Interviewer: The target is the protein GrpE from Actinomycetes, possibly just one domain of it.

Target sequence: MQRERAEFVNYRNRAQREQERFRQHGIIDVLTALLPALDDIDRIREHSEMDDSFKAVAAKIDKAFEKFGVEKFGEKGEEFDPTKHEAILHKPDAEAEKETVDTVVEAGYRIGDRVIRAARVVVASPQN

Starting minibinder: SEEAIRRNLDELSDFGMLANGERRLEMLIERGNYEEVRRILRIFAKEQPEAREVAEELEREIQ

In silico complex, binder last:
């Protein structure tokens, strides 16, 4: 009786953990497939004035991913963190006190502590 | 040509392009995403003006 009930609770708990892992993998797969489109939205922001309708659509997409725990990162001024950022170039900066993100080449994305894609960046590096 | 592309990619490291950048450019070229390649090369050449000629030649090689 007690042993059989404990085995059922253990099985149920394992099944719930496995279901959660599969759900997260599904979110990662969808995000990964959409990365080129999300990057294209970023390009439009950089070089074009988005109209208000497009801005609203982009914001809804961002919010949808946030609801699933997706965080977008890699902005100018962030402290460089090699677990989150991949540098394509270090440039000297006499005014920098720490390595910082100078230019964002591609935004990074993570779910919780798991980095799905590192941000690709130009890093401002201190002189001495 | 593929040989010219490889040579220009390798030459970018002489101007400070890191391995992460080279691998990304290689992947984008293989996928045919030449707009993104040109964008990255222009960002790099802005920060490393000495590499402008190599970057421009690479842009010509990918069409």
């Amino acid at each position: 009786m007690q042993r059989e009930r404990a085995e059922f609770v253990n099985y149920r708990n394992r099944a719930q953990r496995e279901q959660e892992r599969f759900r997260q993998h599904g979110i990662i797969d969808v995000l990964t497939a959409l990365l080129p489109a999300l990057d294209d939205i970023d390009r439009i922001r950089e070089h074009s004035e988005m109209d208000d309708s497009f801005k609203a659509v982009a914001a809804k997409i961002d919010k949808a991913f946030e609801k699933f725990g997706v965080e977008k990162f890699g902005e100018k001024g962030e402290e460089f963190d090699p677990t989150k950022h991949e540098a394509i170039l270090h440039k000297p900066d006499a005014e920098a006190e720490k390595e910082t993100v100078d230019t964002v080449v591609e935004a990074g994305y993570r779910i919780g502590d798991r980095v799905i894609r590192a941000a690709r960046v130009v890093v401002a590096s201190p002189q001495n | 040509s593929e040989e010219a592309i490889r040579r220009n990619l390798d030459e970018l490291s002489d101007f400070g392009m890191l391995a992460n950048g080279e691998r990304r450019l290689e992947m984008l070229i293989e996928r045919g995403n030449y707009e993104e390649v040109r964008r990255i090369l222009r960002i790099f050449a802005k920060e490393q003006p000495e590499a402008r000629e190599v970057a421009e030649e690479l842009e010509r090689e990918i069409q």

Designer: Every structure and binding outcome here is predicted, and none is measured.

Interviewer: The first round is M17F/R24G/E47L. Binder Met17 grazes target Ile88, Arg24 forms a salt bridge with target Glu106 and rests against Arg120, and Glu47 lies against target Leu89 and pairs with Lys91. Is the effect enhancing, neutral or detrimental?

Designer: Strongly detrimental in the prediction, with no reliable bound arrangement. Removing two salt bridges may be responsible, but the three mutations can't be separated. The starting design remains the current lead.

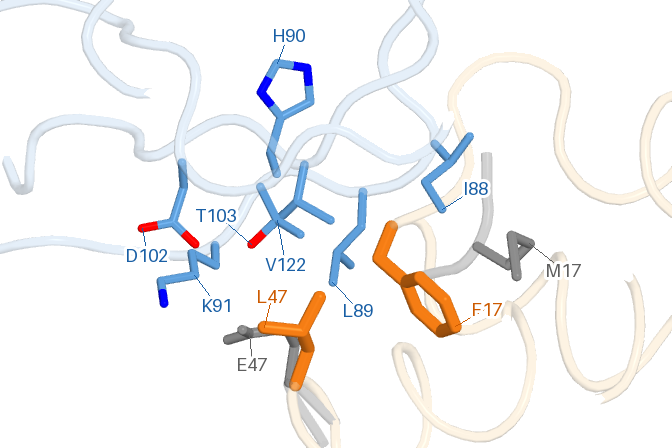
E47L and M17F overlaid on the earlier pose near target Ile88, Leu89 and Lys91, with old side chains gray, new ones orange and target residues blue. Dashes in these pictures mark polar contacts in a single prediction; the text goes by what most predictions agree on, which may be fewer bonds.

Interviewer: F44D changes a helix 3 phenylalanine that sits against target Leu89. Gain, loss or neutral?

Designer: A large predicted loss, and the binder finds no convincing placement. A short, charged aspartate is probably a poor substitute for a ring covering a hydrophobic leucine.

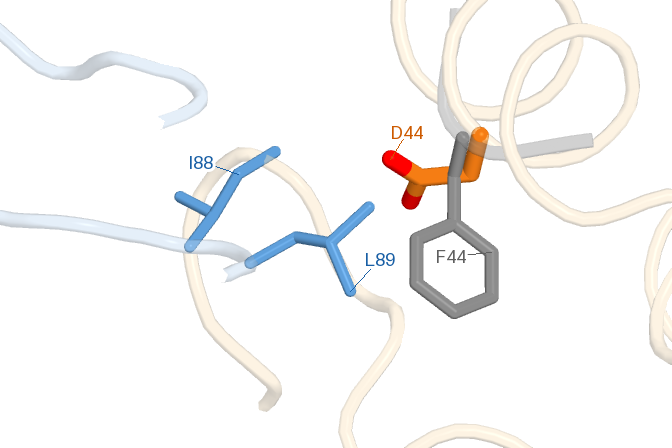
F44D overlaid on the earlier pose, beside target Ile88 and Leu89.

Interviewer: Next is F15S/R39Q/E47D. Binder Phe15 brushes target Leu89, and Glu47 pairs with target Lys91. Binder Arg39 bridges to target Glu46, hydrogen-bonds to the Val105 backbone and leans on Arg43 despite their shared charge. What happens to binding?

Designer: It is predicted to get much weaker, and the complex becomes uncertain. Glutamine can't keep the arginine's salt bridge, though either other mutation could contribute.

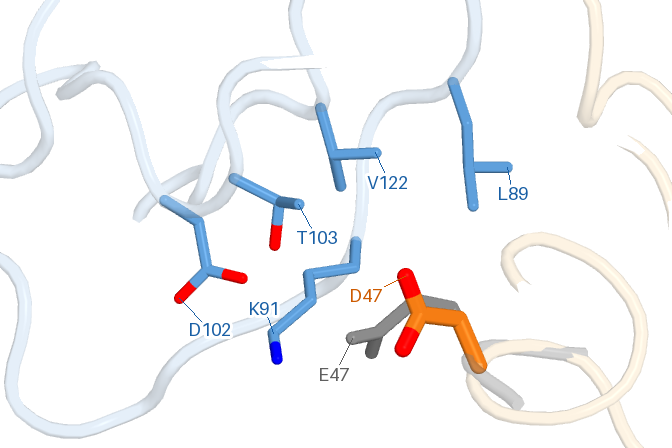
E47D overlaid on the earlier pose, near target Leu89, Lys91 and Asp102.

Interviewer: Does M17I/R39Q/Q48W affect binding? It changes that arginine and two binder loop residues: Met17, at the edge of target Ile88, and Gln48, against target Leu89.

Designer: It seems to: predicted binding weakens sharply, with no dependable docking. R39Q is shared with the previous round, which makes it a suspect without isolating it.

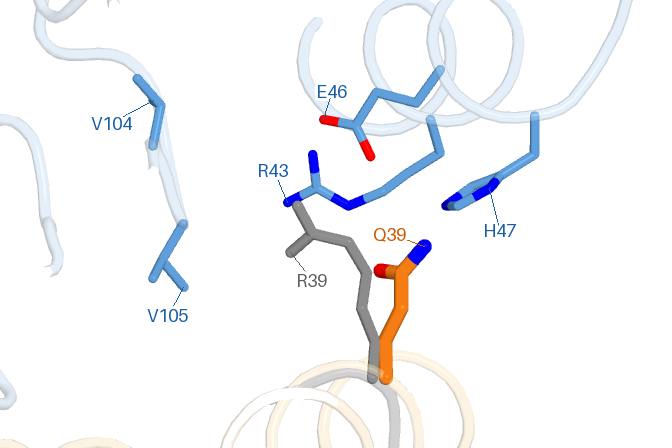
R39Q overlaid on the earlier pose, near target Arg43, Glu46 and Val105.

Interviewer: How would you classify R39M alone, at the binder position that reaches target Arg43, Glu46 and Val105?

Designer: Very detrimental, as modelled. The binder adopts a different pose, with Met39 against target Val105. Methionine is long but offers neither the salt bridge nor the hydrogen bond, so arginine's charged tip probably helps fix the orientation.

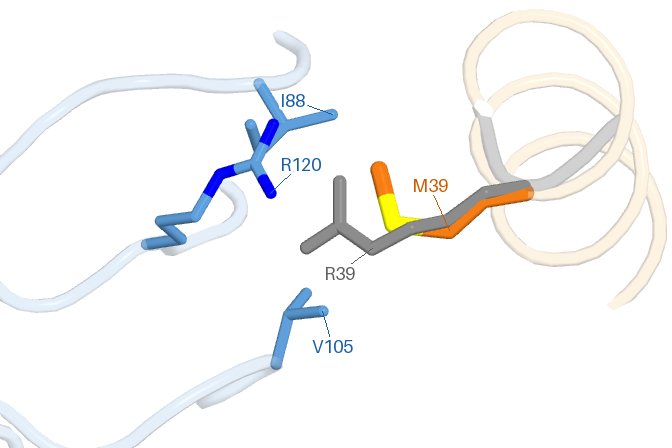
R39M with the old binder overlaid on the new pose, near target Ile88, Val105 and Arg120.

Interviewer: In N20M/F44L/E47Y, binder Asn20 in helix 2 touches target Glu86, Phe44 covers target Leu89, and Glu47 pairs with target Lys91. Which label applies?

Designer: Loss, and a heavy one by prediction. No trustworthy complex emerges. A polar contact, a ring and a charge all change together, so the blame can't be assigned.

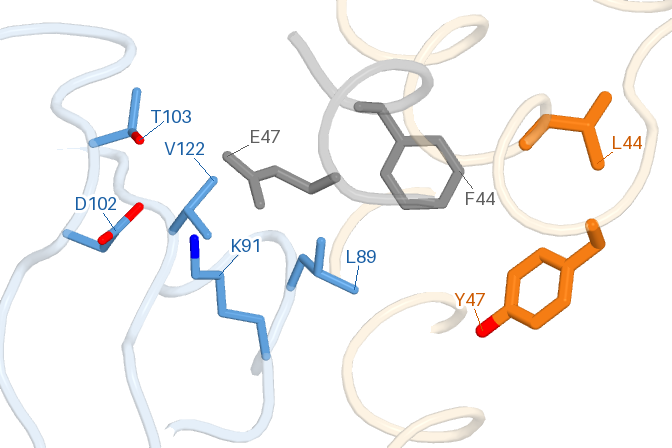
E47Y and F44L overlaid on the earlier pose, near target Leu89 and Lys91.

Interviewer: What if we go with Q48T, at the loop glutamine resting on target Leu89?

Designer: Computed binding gets far weaker, and the binder's position is unresolved. Threonine is shorter and branches near the backbone, so it may miss the leucine or disturb the loop. One contact hardly explains so large an effect.

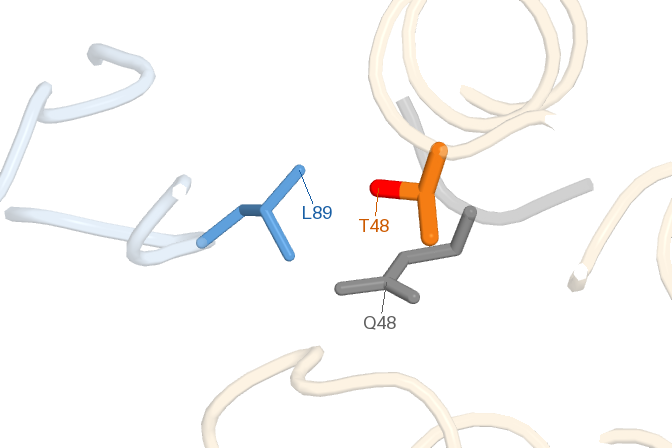
Q48T beside target Leu89.

Interviewer: Tell me whether N20S/N33D/E47D matters. Binder Asn20 touches target Glu86, Asn33 is in a loop with no lasting target contact, and Glu47 meets target Leu89 and Lys91.

Designer: It seems to: predicted binding improves, and this becomes the current lead. Ser20 hydrogen-bonds to target Glu86 and Arg120, with a further bond to Arg120 involving backbone. Asp47 loses touch with target Leu89 but keeps the Lys91 salt bridge, while Asp33 still has no steady partner. The small hydroxyl may suit that charged pair, but no single mutation can take the credit.

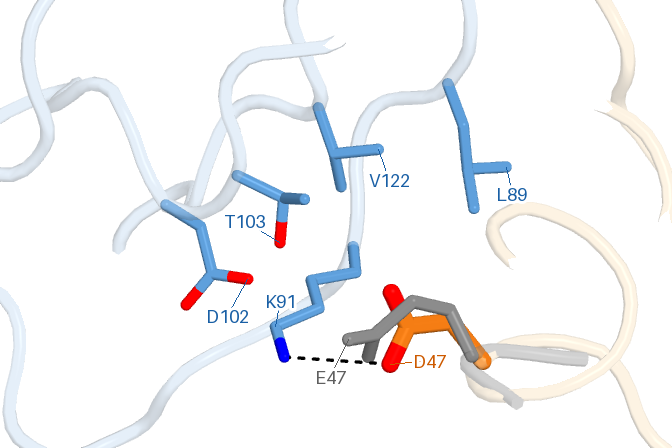
E47D near target Leu89, Lys91 and Asp102.

Interviewer: On that lead comes G16F/R39E/I43V. Binder Gly16 skims target Ile88 and Leu89, Arg39 pairs with target Glu46, and Ile43 sits on target Thr103. Enhancing, neutral or detrimental?

Designer: The prediction is severely detrimental, without a credible pose. Reversing the charge facing target Glu46 could create repulsion, though crowding the loop or trimming the isoleucine might also hurt.

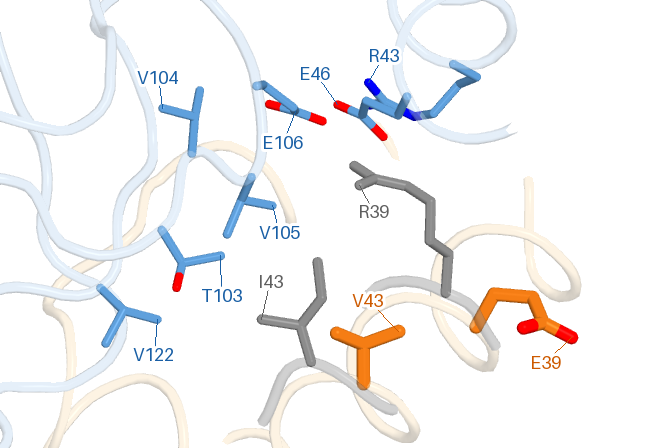
R39E and I43V overlaid on the earlier pose, near target Arg43, Glu46, Thr103 and Val105.

Interviewer: Take E36K/D47E/Q48E. Binder Glu36 bridges to target Arg43 while lying near Glu106, Asp47 pairs with target Lys91, and Gln48 touches target Leu89. Gain, loss or neutral?

Designer: A major computed loss. Lys36 pairs with target Asp39 and Glu106 but approaches the positive Arg117, and binder Glu35 takes over target Arg43. Glu47 keeps its salt bridge, and both it and Glu48 touch target Leu89. Meanwhile, binder Ser20 trades its bonds to target Glu86 and Arg120 for one to the Ala87 backbone. That disruption may outweigh the new salt bridges.

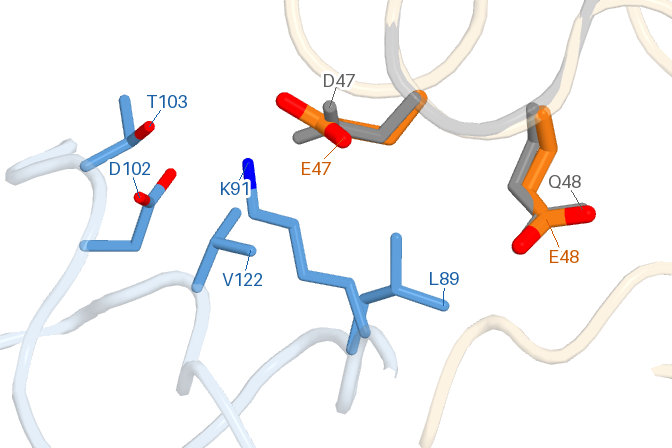
D47E and Q48E near target Leu89, Lys91 and Asp102.

Interviewer: S20D/R39Y/D47Y replaces the serine bonded to target Glu86 and Arg120, and the partners of target Glu46 and Lys91. What happens?

Designer: Binding is expected to get much weaker, and no clear docking survives. The tyrosines remove two salt bridges, and Asp20 could repel target Glu86. Any of these might contribute.

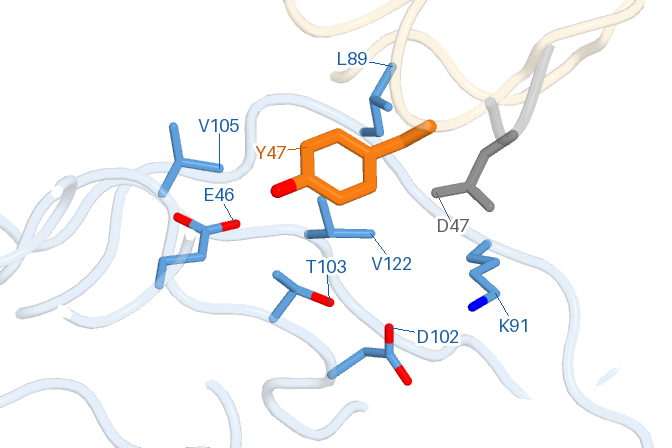
D47Y near target Leu89, Lys91 and Asp102.

Interviewer: Does L18V/E36L/F44L change anything? Binder Leu18, in a loop, lies along target Ala87, Ile88 and Leu89, with a backbone-to-backbone hydrogen bond to Ile88. Glu36 pairs with target Arg43, and Phe44 covers target Leu89.

Designer: Apparently so: modelled binding drops steeply, leaving the placement in doubt. Two hydrophobic side chains shrink and a salt bridge goes, so the cause is ambiguous.

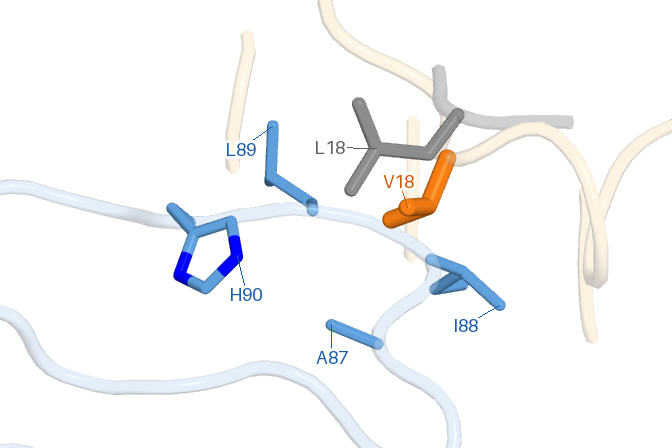
L18V overlaid on the earlier pose, along target Ala87 to His90.

Interviewer: Classify L18Y/E36Q/F44R, which changes the same three contacts with the target's Ile88 stretch, Arg43 and Leu89.

Designer: Highly detrimental in the model, again without a settled complex. Charge beside target Leu89 would echo F44D, but the bulky tyrosine and neutralized glutamate are possible causes too.

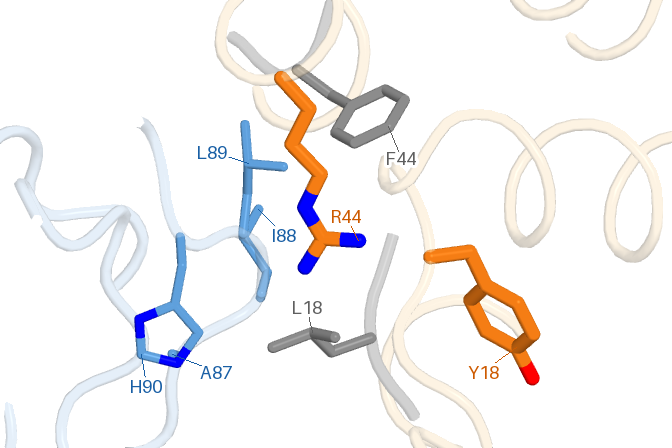
L18Y and F44R overlaid on the earlier pose, along target Ala87 to His90.

Interviewer: And the label for L18Q alone, at the loop residue lying along target Ala87, Ile88 and Leu89?

Designer: A predicted gain, so it joins the current lead. Gln18 keeps the backbone bond and contacts with target Ala87 and Ile88, and touches His90 instead of Leu89. Elsewhere, binder Arg24 gains a salt bridge to target Asp39, and binder Ile43 settles on target Val105. A flexible, polar side chain may suit the histidine and let the binder seat better.

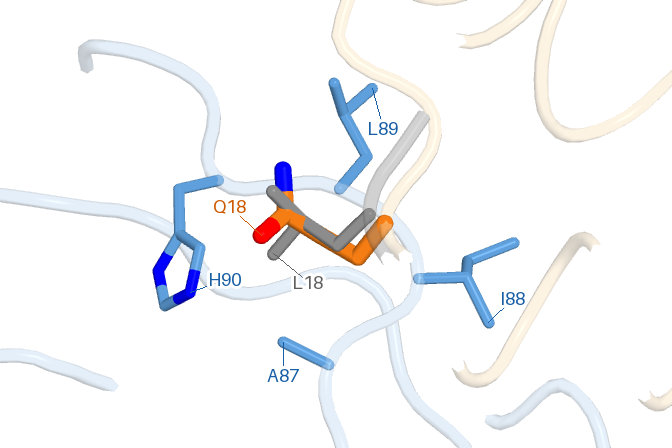
L18Q along target Ala87, Ile88, Leu89 and His90.

Interviewer: What happens with F44I, at the ring covering target Leu89?

Designer: Predicted binding gets weaker, so Phe44 stays. Ile44 only grazes the leucine. Binder Gly16 gains a backbone bond with target His90 and Ile43 touches target Thr103, but Ser20 again swaps target Glu86 and Arg120 for the Ala87 backbone. Isoleucine fares less badly than aspartate did, suggesting that hydrophobicity helps and the ring's reach adds more.

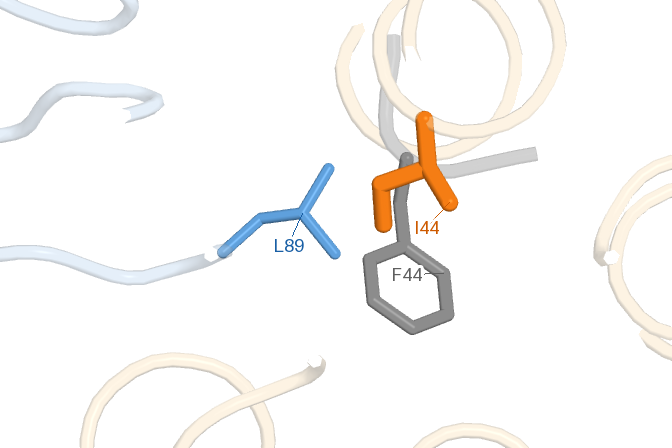
F44I beside target Leu89.

Interviewer: Does I43N affect binding? That helix 3 isoleucine rests on target Val105.

Designer: It appears to: computed binding weakens greatly, and no reliable pose remains. A polar amide probably fits poorly against valine, and it may also destabilize the helix.

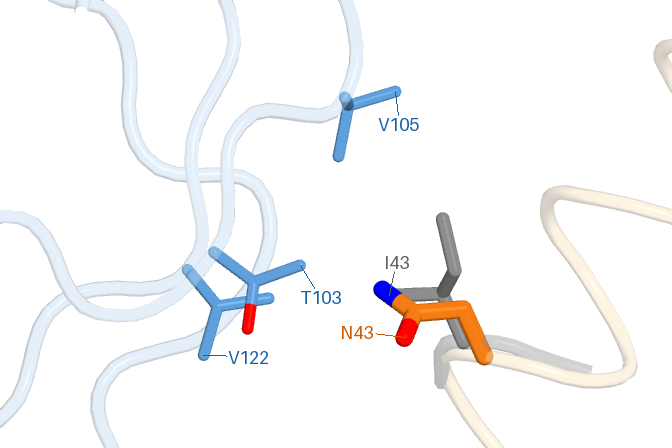
I43N overlaid on the earlier pose, near target Thr103, Val105 and Val122.

Interviewer: Which design comes out best overall?

Designer: The one carrying L18Q/N20S/N33D/E47D. It is predicted to bind far better than the start, with a confidently modelled interface.

Final sequence: SEEAIRRNLDELSDFGMQASGERRLEMLIERGDYEEVRRILRIFAKDQPEAREVAEELEREIQ

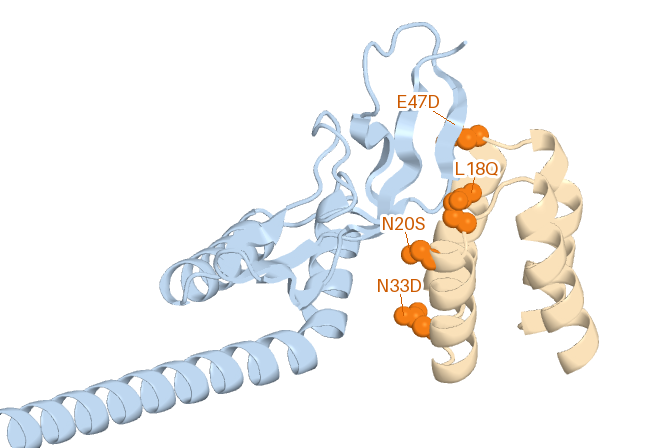
The whole final complex, with the target pale blue, the binder pale orange and side chains that differ from the start as orange spheres.

Interviewer: What does this target want from a binder?

Designer: The predictions favor a hydrophobic center on helix 3, with binder Phe44 on target Leu89 and binder Ile40 and Ile43 on target Val105. Beside it, they favor a long Gln48 reaching target Leu89, and a flexible Gln18 touching target His90 while its backbone bonds to Ile88.

Around that center, they favor matched polar groups, above all binder Arg39 for target Glu46 and the Val105 backbone. Support comes from a small hydroxyl at binder position 20 for target Glu86 and Arg120, binder Arg24 for target Asp39 and Glu106, and acids at binder positions 36 and 47 for target Arg43 and Lys91. Those four positions are only changed in combinations, so their preferences are less certain.

The predictions argue against removing Arg39's charge, shrinking or charging Phe44, making Ile43 polar or shortening Gln48. They also caution against new contacts that come at the cost of Ser20's hydrogen bonds.